The target is an SLH domain-containing protein from Paenibacillus.

Target sequence: MTGYPDETFKPGNTVTRAEFSLMLMNALKSTDAGAELIFTDTAWIGDWAKKAVSQAVQAGIIQGYQDGSFRPNAKMTRAEMAAMIANALELSAKDIPATSFSDDKAIPDWAKSSIEALKELGIVKGIGADEFNPSAQTTRAEAVNVLMNMLGLSK

Starting nanobody (numbered sequentially, not by an antibody scheme): QVQLQESGGGLVQAGGSLRLSCATSTHTFSYYNMAWFRQAPGKEREFVAVLITRDGRTDYANSVKNRFTISRDNAKNTVYLQMNSLKPEDTAVYYCAATLGRIVSRSPNGYYNWGQGTQVTVSS

Predicted structure:
């Protein structure tokens, strides 16, 4: 749990893209050298996260936005978290027209296969009323729980 | 996670063949890299073969290369180990193992899900 000044861990706080990248790459125990970062906003990626982001880029887990940015301080949505985890696990999920969540129509098409595969694997779960809630911002506690599920450590 | 059940072991004469099966009831089978390991009495568990789900690539221990073939049938949620030209030194308990994604290793420590094992005995 590395962080900024005022380094208290706050499980209810939302996770940024840079923070989740660090959490994910630490969970994977990556030893990759990492790709040179060429995002338009590379200078805004804190030194504490640059290695993890570079490793995630090298592994194809993160590609950046169409405008060339990474957006290190943007808040992670649950759909984005699912897609990054599915990429990290190299899941070869088929395109699917619908997930099994009750709010499937709110789930963007680009995330459906990732979300359903992770549900089937027990890595992600619904929030209640069998909903996924794809646009909700991910809390630190949720991110830790999902990563522990990914590693098979929560049971 | 995934529960794995091996079958097809038994007693066979040297030079013979056996096909081991490893099955699961869960439809998540196709997400996993599947491997076979074996453990002879008094020895550590050793790598035999792996099949990578992403691209279908296989890898084999040198001691079994060209004699053993790993394959899978996703419709039946089953991975197979075809063992030909068996030798007494192939005698061991054979274990099926599964792992996700980037955790693909010749080491047992890279695998989170294991079967109970099936005995293969090759007589001379």
């Amino acid at each position: 749990m590395t962080g900024y000044p005022d380094e208290t861990f706050k499980p209810g706080n939302t996770v940024t893209r840079a923070e989740f990248s660090l959490m994910l790459m630490n969970a994977l125990k990556s030893t990759d050298a990492g790709a040179e970062l060429i995002f338009t906003d590379t200078a805004w990626i804190g030194d504490w996260a640059k290695k993890a982001v570079s490793q995630a880029v090298q592994a194809g887990i993160i590609q950046g936005y169409q405008d060339g940015s990474f957006r290190p301080n943007a808040k992670m949505t649950r759909a984005e978290m699912a897609a990054m985890i599915a990429n990290a696990l190299e899941l070869s999920a088929k395109d699917i027209p619908a997930t099994s969540f009750s709010d499937d129509k709110a789930i963007p098409d680009w995330a459906k296969s990732s979300i359903e595969a992770l549900k089937e694997l027990g890595i992600v779960k619904g929030i209640g009323a069998d909903e996924f809630n794809p646009s909700a911002q991910t809390t630190r506690a949720e991110a830790v729980n999902v990563l522990m599920n990914m590693l098979g450590l929560s049971k | 996670q995934v529960q794995l059940q091996e079958s097809g072991g038994g007693l066979v004469q040297a030079g013979g063949s056996l096909r081991l099966s490893c099955a699961t009831s869960t439809h998540t089978f196709s997400y996993y890299n599947m491997a076979w390991f074996r453990q002879a009495p008094g020895k550590e568990r050793e790598f035999v073969a792996v099949l990578i789900t992403r691209d279908g690539r296989t890898d084999y221990a040198n001691s079994v290369k060209n004699r053993f073939t790993i394959s899978r049938d996703n419709a039946k949620n089953t991975v197979y180990l075809q063992m030909n030209s068996l030798k007494p030194e192939d005698t061991a308990v054979y274990y099926c193992a599964a792992t996700l994604g980037r955790i693909v290793s010749r080491s047992p420590n890279g695998y989170y899900n294991w079967g109970q094992g099936t005995q293969v005995t090759v007589s001379s």

All structures and binding changes described here were computed predictions, not experimental observations.

## Design 1: T28I, Y32A

The predicted binding verdict on T28I and Y32A in CDR1 was unfavorable. Both original residues lay against target L121, and T28 also met target E120. The variant could not be placed reliably, perhaps partly because it had lost an aromatic ring. The starting nanobody remained the parent sequence.

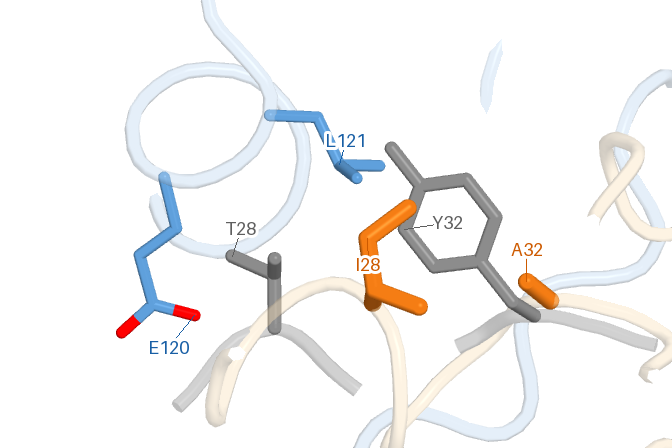
T28I and Y32A overlaid on the earlier pose, with old side chains gray, new ones orange, and target E120 and L121 blue. The close-ups each come from a single predicted structure, whose polar contacts are dashed; the discussion ignores those that don't recur across predictions.

## Design 2: T53S, R54K, Y112L

When T53S, R54K and Y112L were introduced, predicted binding improved. In CDR2, S53 gained a faint contact with target S92, while K54 stayed against target E90 without arginine's salt bridge. In CDR3, residue 112 only grazed target L151 before and after. These contacts did not explain the gain. All three substitutions were carried forward.

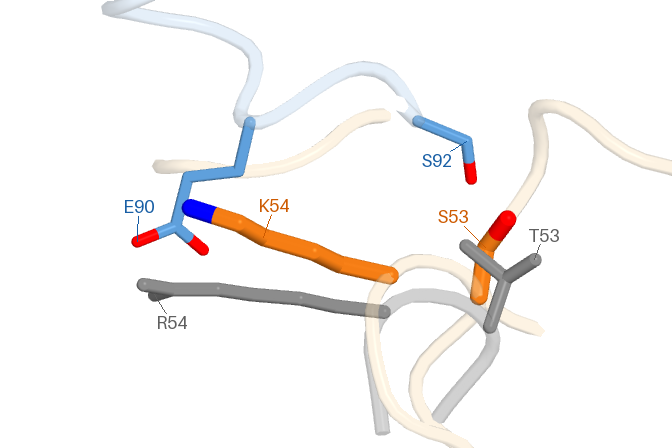
R54K and T53S beside target E90 and S92.

## Design 3: Y32P, R102S

After Y32P and R102S, the binder showed a large loss in predicted affinity. Y32 had touched target L121, while R102 in CDR3 had hydrogen-bonded to the target backbone at A59, N87 and A88 and formed a salt bridge with E90. No dependable pose emerged. Serine probably lacked the necessary reach and charge, and proline may have distorted CDR1. Neither was kept.

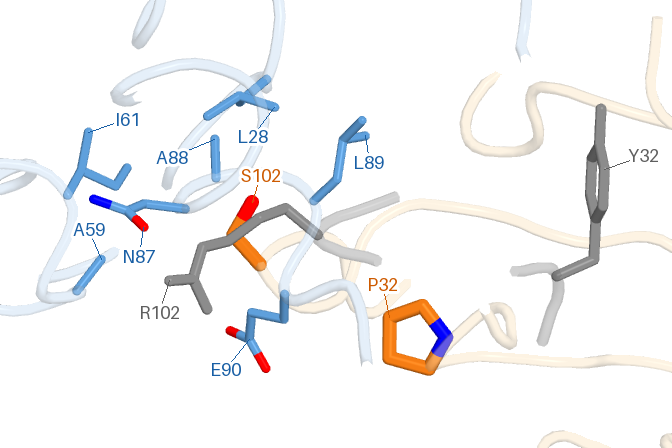
R102S and Y32P with target A59, N87, A88 and E90.

## Design 4: G101I, L112Y

With G101I and L112Y in CDR3, the binder was expected to bind more strongly. I101 rested on target L89, which glycine had only brushed. The restored Y112 hydrogen-bonded to the backbone of target A27 and lay against K29 and L151.

The pose also shifted. Binder T28 and Y31 left target E120, and Y31 left target A117. Meanwhile, binder V2 reached target G152, L100 reached target L28, and Y32 hydrogen-bonded to the backbone of target M150. Added nonpolar contact and backbone bonding plausibly helped, though neither substitution was tested alone. This became the parent sequence.

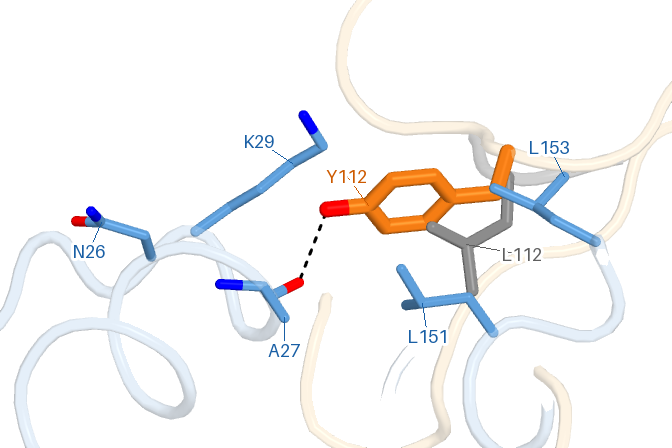
L112Y near target A27, K29 and L151, with the old binder overlaid on the new pose.

## Design 5: I52R, S107D

Carrying I52R in CDR2 and S107D in CDR3, the binder was predicted to bind better than the parent sequence. Neither position made lasting contact with the target before or after, so the interface offered no explanation. Both substitutions were retained.

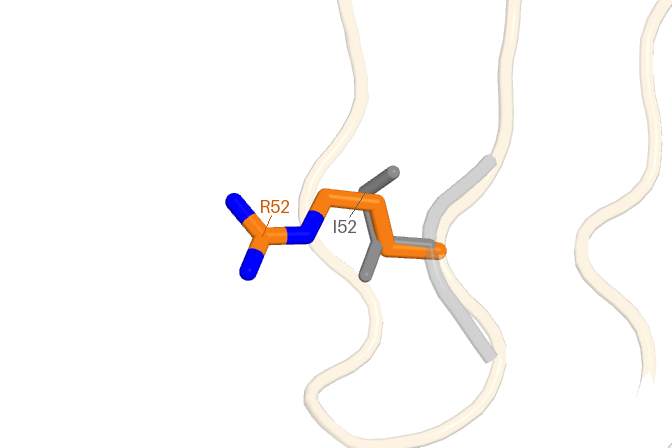
I52R, with no target residue close enough to be drawn.

## Design 6: L100I, Y112F

For L100I and Y112F, the computed verdict was much weaker binding. L100 had nestled among target L28, M150 and L151, and Y112 had bonded to the backbone of target A27. The variant had no trustworthy pose. Altered branching at 100, the missing hydroxyl at 112, or both could have been responsible. The parent sequence stood.

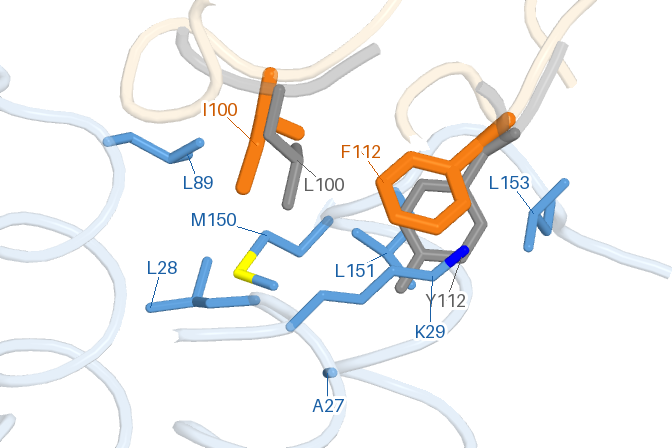
Y112F and L100I with target A27, L28, K29, M150 and L151.

## Design 7: L100Y, G110Y

When L100Y and G110Y entered CDR3, predicted binding declined sharply, and both were dropped. No reliable complex was obtained. Tyrosine may have been too bulky for leucine's place among target L28, M150 and L151. G110 had only skimmed target K29, but its flexibility may have mattered to the loop.

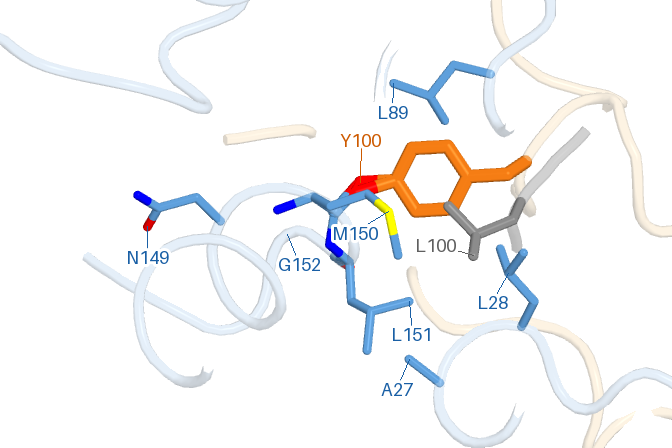
L100Y with target L28, M150 and L151.

## Design 8: R102K, P108S

After R102K and P108S in CDR3, modelled affinity fell far below that of the parent sequence, and neither was kept. P108 had no stable target contact, whereas R102 had engaged target E90 and the backbone of A59, N87 and A88. The new pose was uncertain. Lysine preserved the charge but probably could not reproduce arginine's hydrogen bonds, although losing proline may also have loosened the loop.

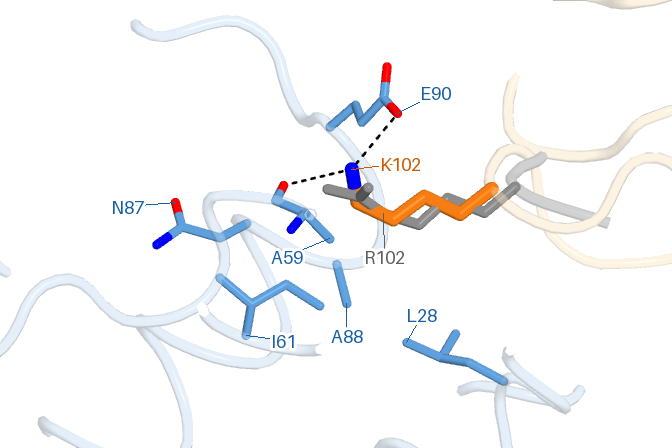
R102K with target A59, N87, A88 and E90.

## Design 9: I103M, Y112V, N113T

With I103M, Y112V and N113T in CDR3, the binder was expected to bind far less strongly. In a shifted pose, M103 kept target L28 and K29 and added S30. However, V112 lost the bond to target A27 and only grazed L151 and G152, while T113 lost the bond to target L151's backbone. Binder Y32 also lost its bond to target M150. These losses apparently outweighed the added contact, and the design was set aside.

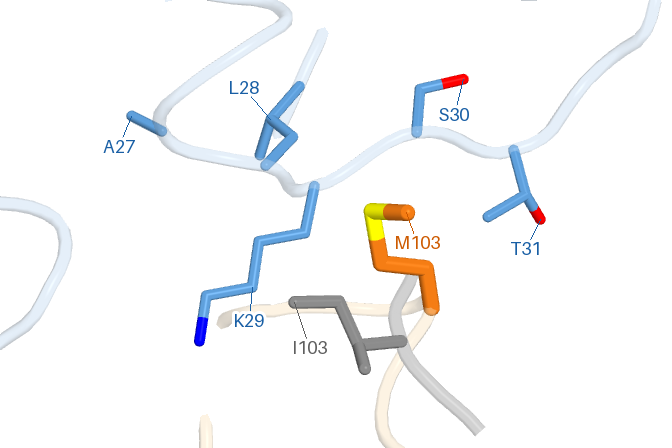
I103M beside target L28, K29 and S30.

## Design 10: N109S

Carrying N109S in CDR3, the binder was predicted to bind much like the parent sequence. Residue 109 hydrogen-bonded to target K29 through its own backbone in both, which probably explained the tolerance. A new backbone bond between binder Q1 and target S154 brought no clear benefit, and N109 stayed.

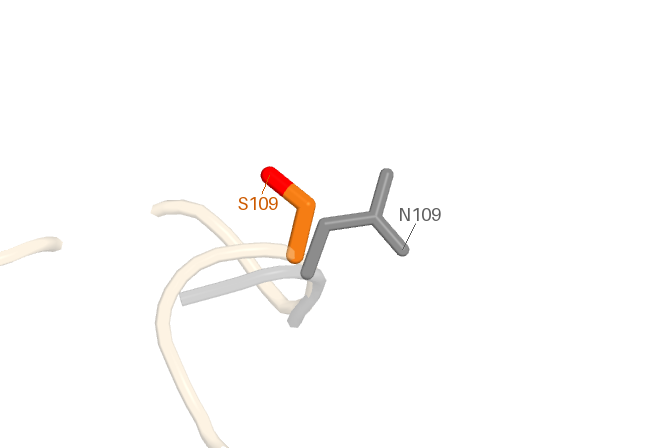
N109S, with no target residue near enough to be shown.

## Design 11: Y32K, K54G, Y112F

The verdict on Y32K, K54G and Y112F was a steep drop in predicted binding. Residue 32 traded hydrogen bonds to the target backbone at M150 and G152 for bonds at L89 and E90. G54 lost lysine's bond to the backbone of target E90. F112 kept its ring against target K29 and L151 and reached L153, but could not bond to A27. Any of these changes could have contributed, and none was retained.

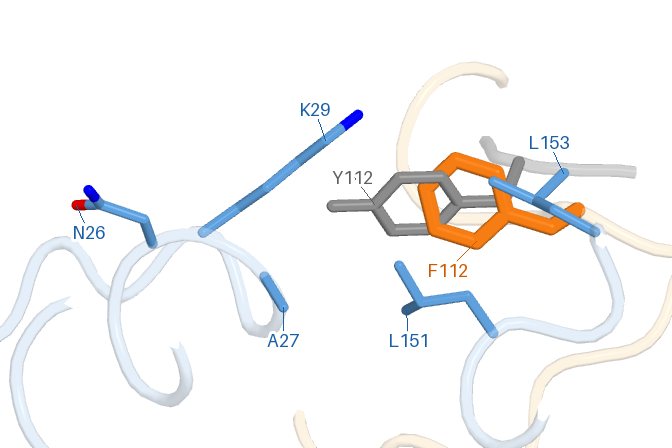
Y112F with target A27, K29, L151 and L153.

## Design 12: Y31I

When Y31I was introduced into CDR1, predicted binding improved. Isoleucine kept tyrosine's contacts with target L89 and L121 but gave up I123, while neighboring binder Y32 gained contact with target L151. The smaller aliphatic side chain may have fitted this leucine patch better and let Y32 settle. This became the parent sequence.

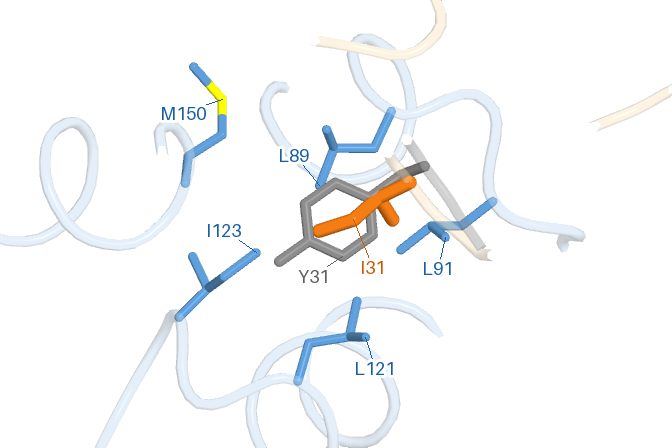
Y31I among target L89, L121 and I123.

## Design 13: Y112W

After Y112W, the binder showed a large loss in computed affinity. Tryptophan still lay against target K29, L151 and L153, but the hydrogen bond to A27's backbone disappeared. This isolated substitution suggested that tyrosine's hydroxyl mattered in the pose adopted since design 4, although tryptophan's bulk may also have hurt. Y112 stayed.

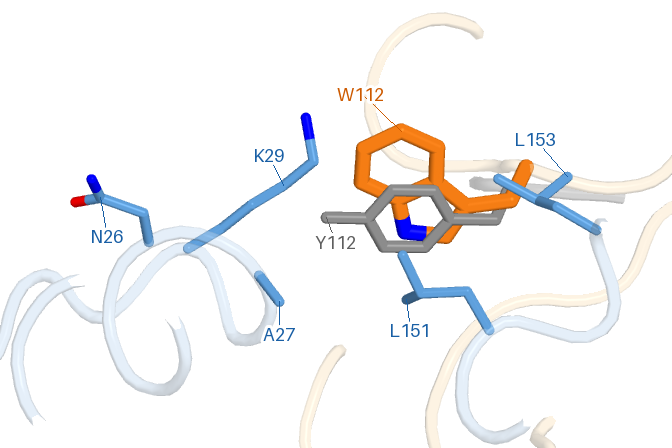
Y112W with target A27, K29, L151 and L153.

## Design 14: R102V, G110I, Y112F

With R102V, G110I and Y112F, the binder was expected to bind much more weakly. V102 touched target L89 and E90 but lacked arginine's hydrogen bonds and salt bridge. F112 lost the bond to target A27, and binder I31 and I101 both left target L89. Closer contact between I110 and target K29 apparently could not compensate, so the parent sequence was unchanged.

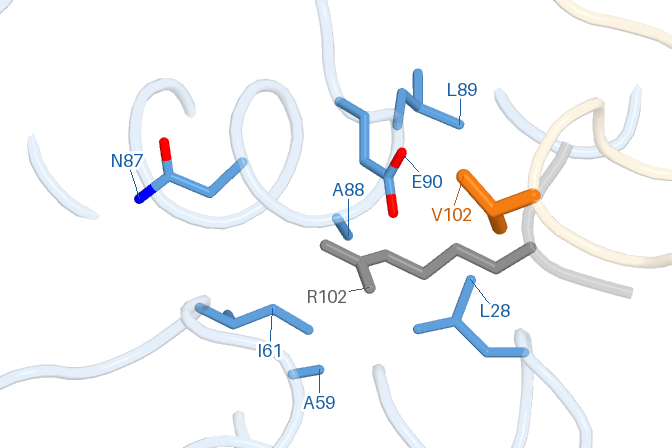
R102V with target A59, A88, L89 and E90.

## Design 15: N113L

Carrying N113L, the binder was modelled as binding about as well as the parent sequence. Leucine exchanged a hydrogen bond to target L151's backbone for contact with G152 and L153. Contacts elsewhere rearranged too, with binder T28 replacing H27 and I31 against target L121. Gains and losses seemed to balance, and N113 was kept.

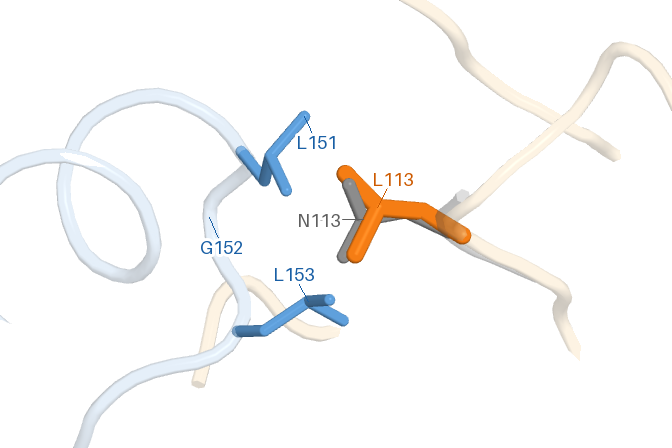
N113L beside target L151, G152 and L153.

## Design 16: R102G, I103L, G110Y

For R102G, I103L and G110Y, the predicted verdict was far poorer binding, and none was adopted. Glycine removed the side chain that had bonded to target A59, N87, A88 and E90. The other substitutions altered residues facing target L28 and K29. Losing arginine was a plausible cause, but the variant had no credible pose and the effects could not be separated.

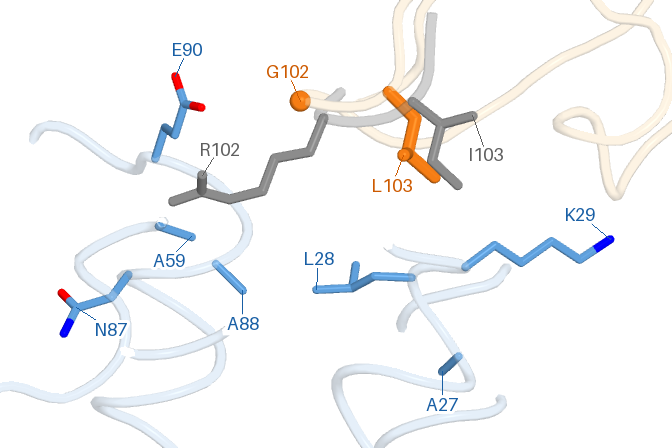
R102G and I103L with target L28, K29, A59, A88 and E90.

## Final sequence and guidance

Design 12 was the best overall, with predicted binding far better than that of the starting nanobody. It carried Y31I, I52R, T53S, R54K, G101I and S107D.

Final sequence: QVQLQESGGGLVQAGGSLRLSCATSTHTFSIYNMAWFRQAPGKEREFVAVLRSKDGRTDYANSVKNRFTISRDNAKNTVYLQMNSLKPEDTAVYYCAATLIRIVSRDPNGYYNWGQGTQVTVSS

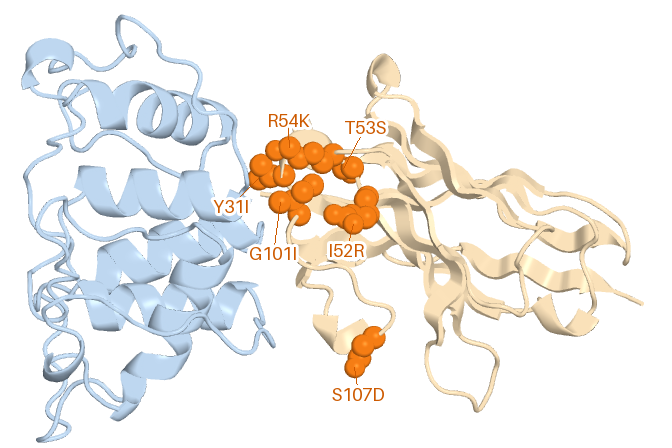
The final complex, with the target pale blue, the binder pale orange, and side chains that differ from the start as orange spheres.

The predictions favored aliphatic side chains on the target's leucine-rich surface: binder I31 on target L89 and L121, I101 on target L89, L100 on target L28, M150 and L151, and I103 on target L28 and K29. Of these, only I31 was tested alone.

They also favored hydrogen bonds to the target backbone. Binder R102 reached target A59, N87 and A88 while pairing with E90, Y112 reached target A27, and Y32 reached target M150 and G152. Binder positions 109 and 113 tolerated serine and leucine, respectively.

The predictions argued against replacing binder Y32, L100 or R102, though those substitutions always came with others. They also argued against replacing Y112 once its backbone bond had formed, even with another aromatic residue.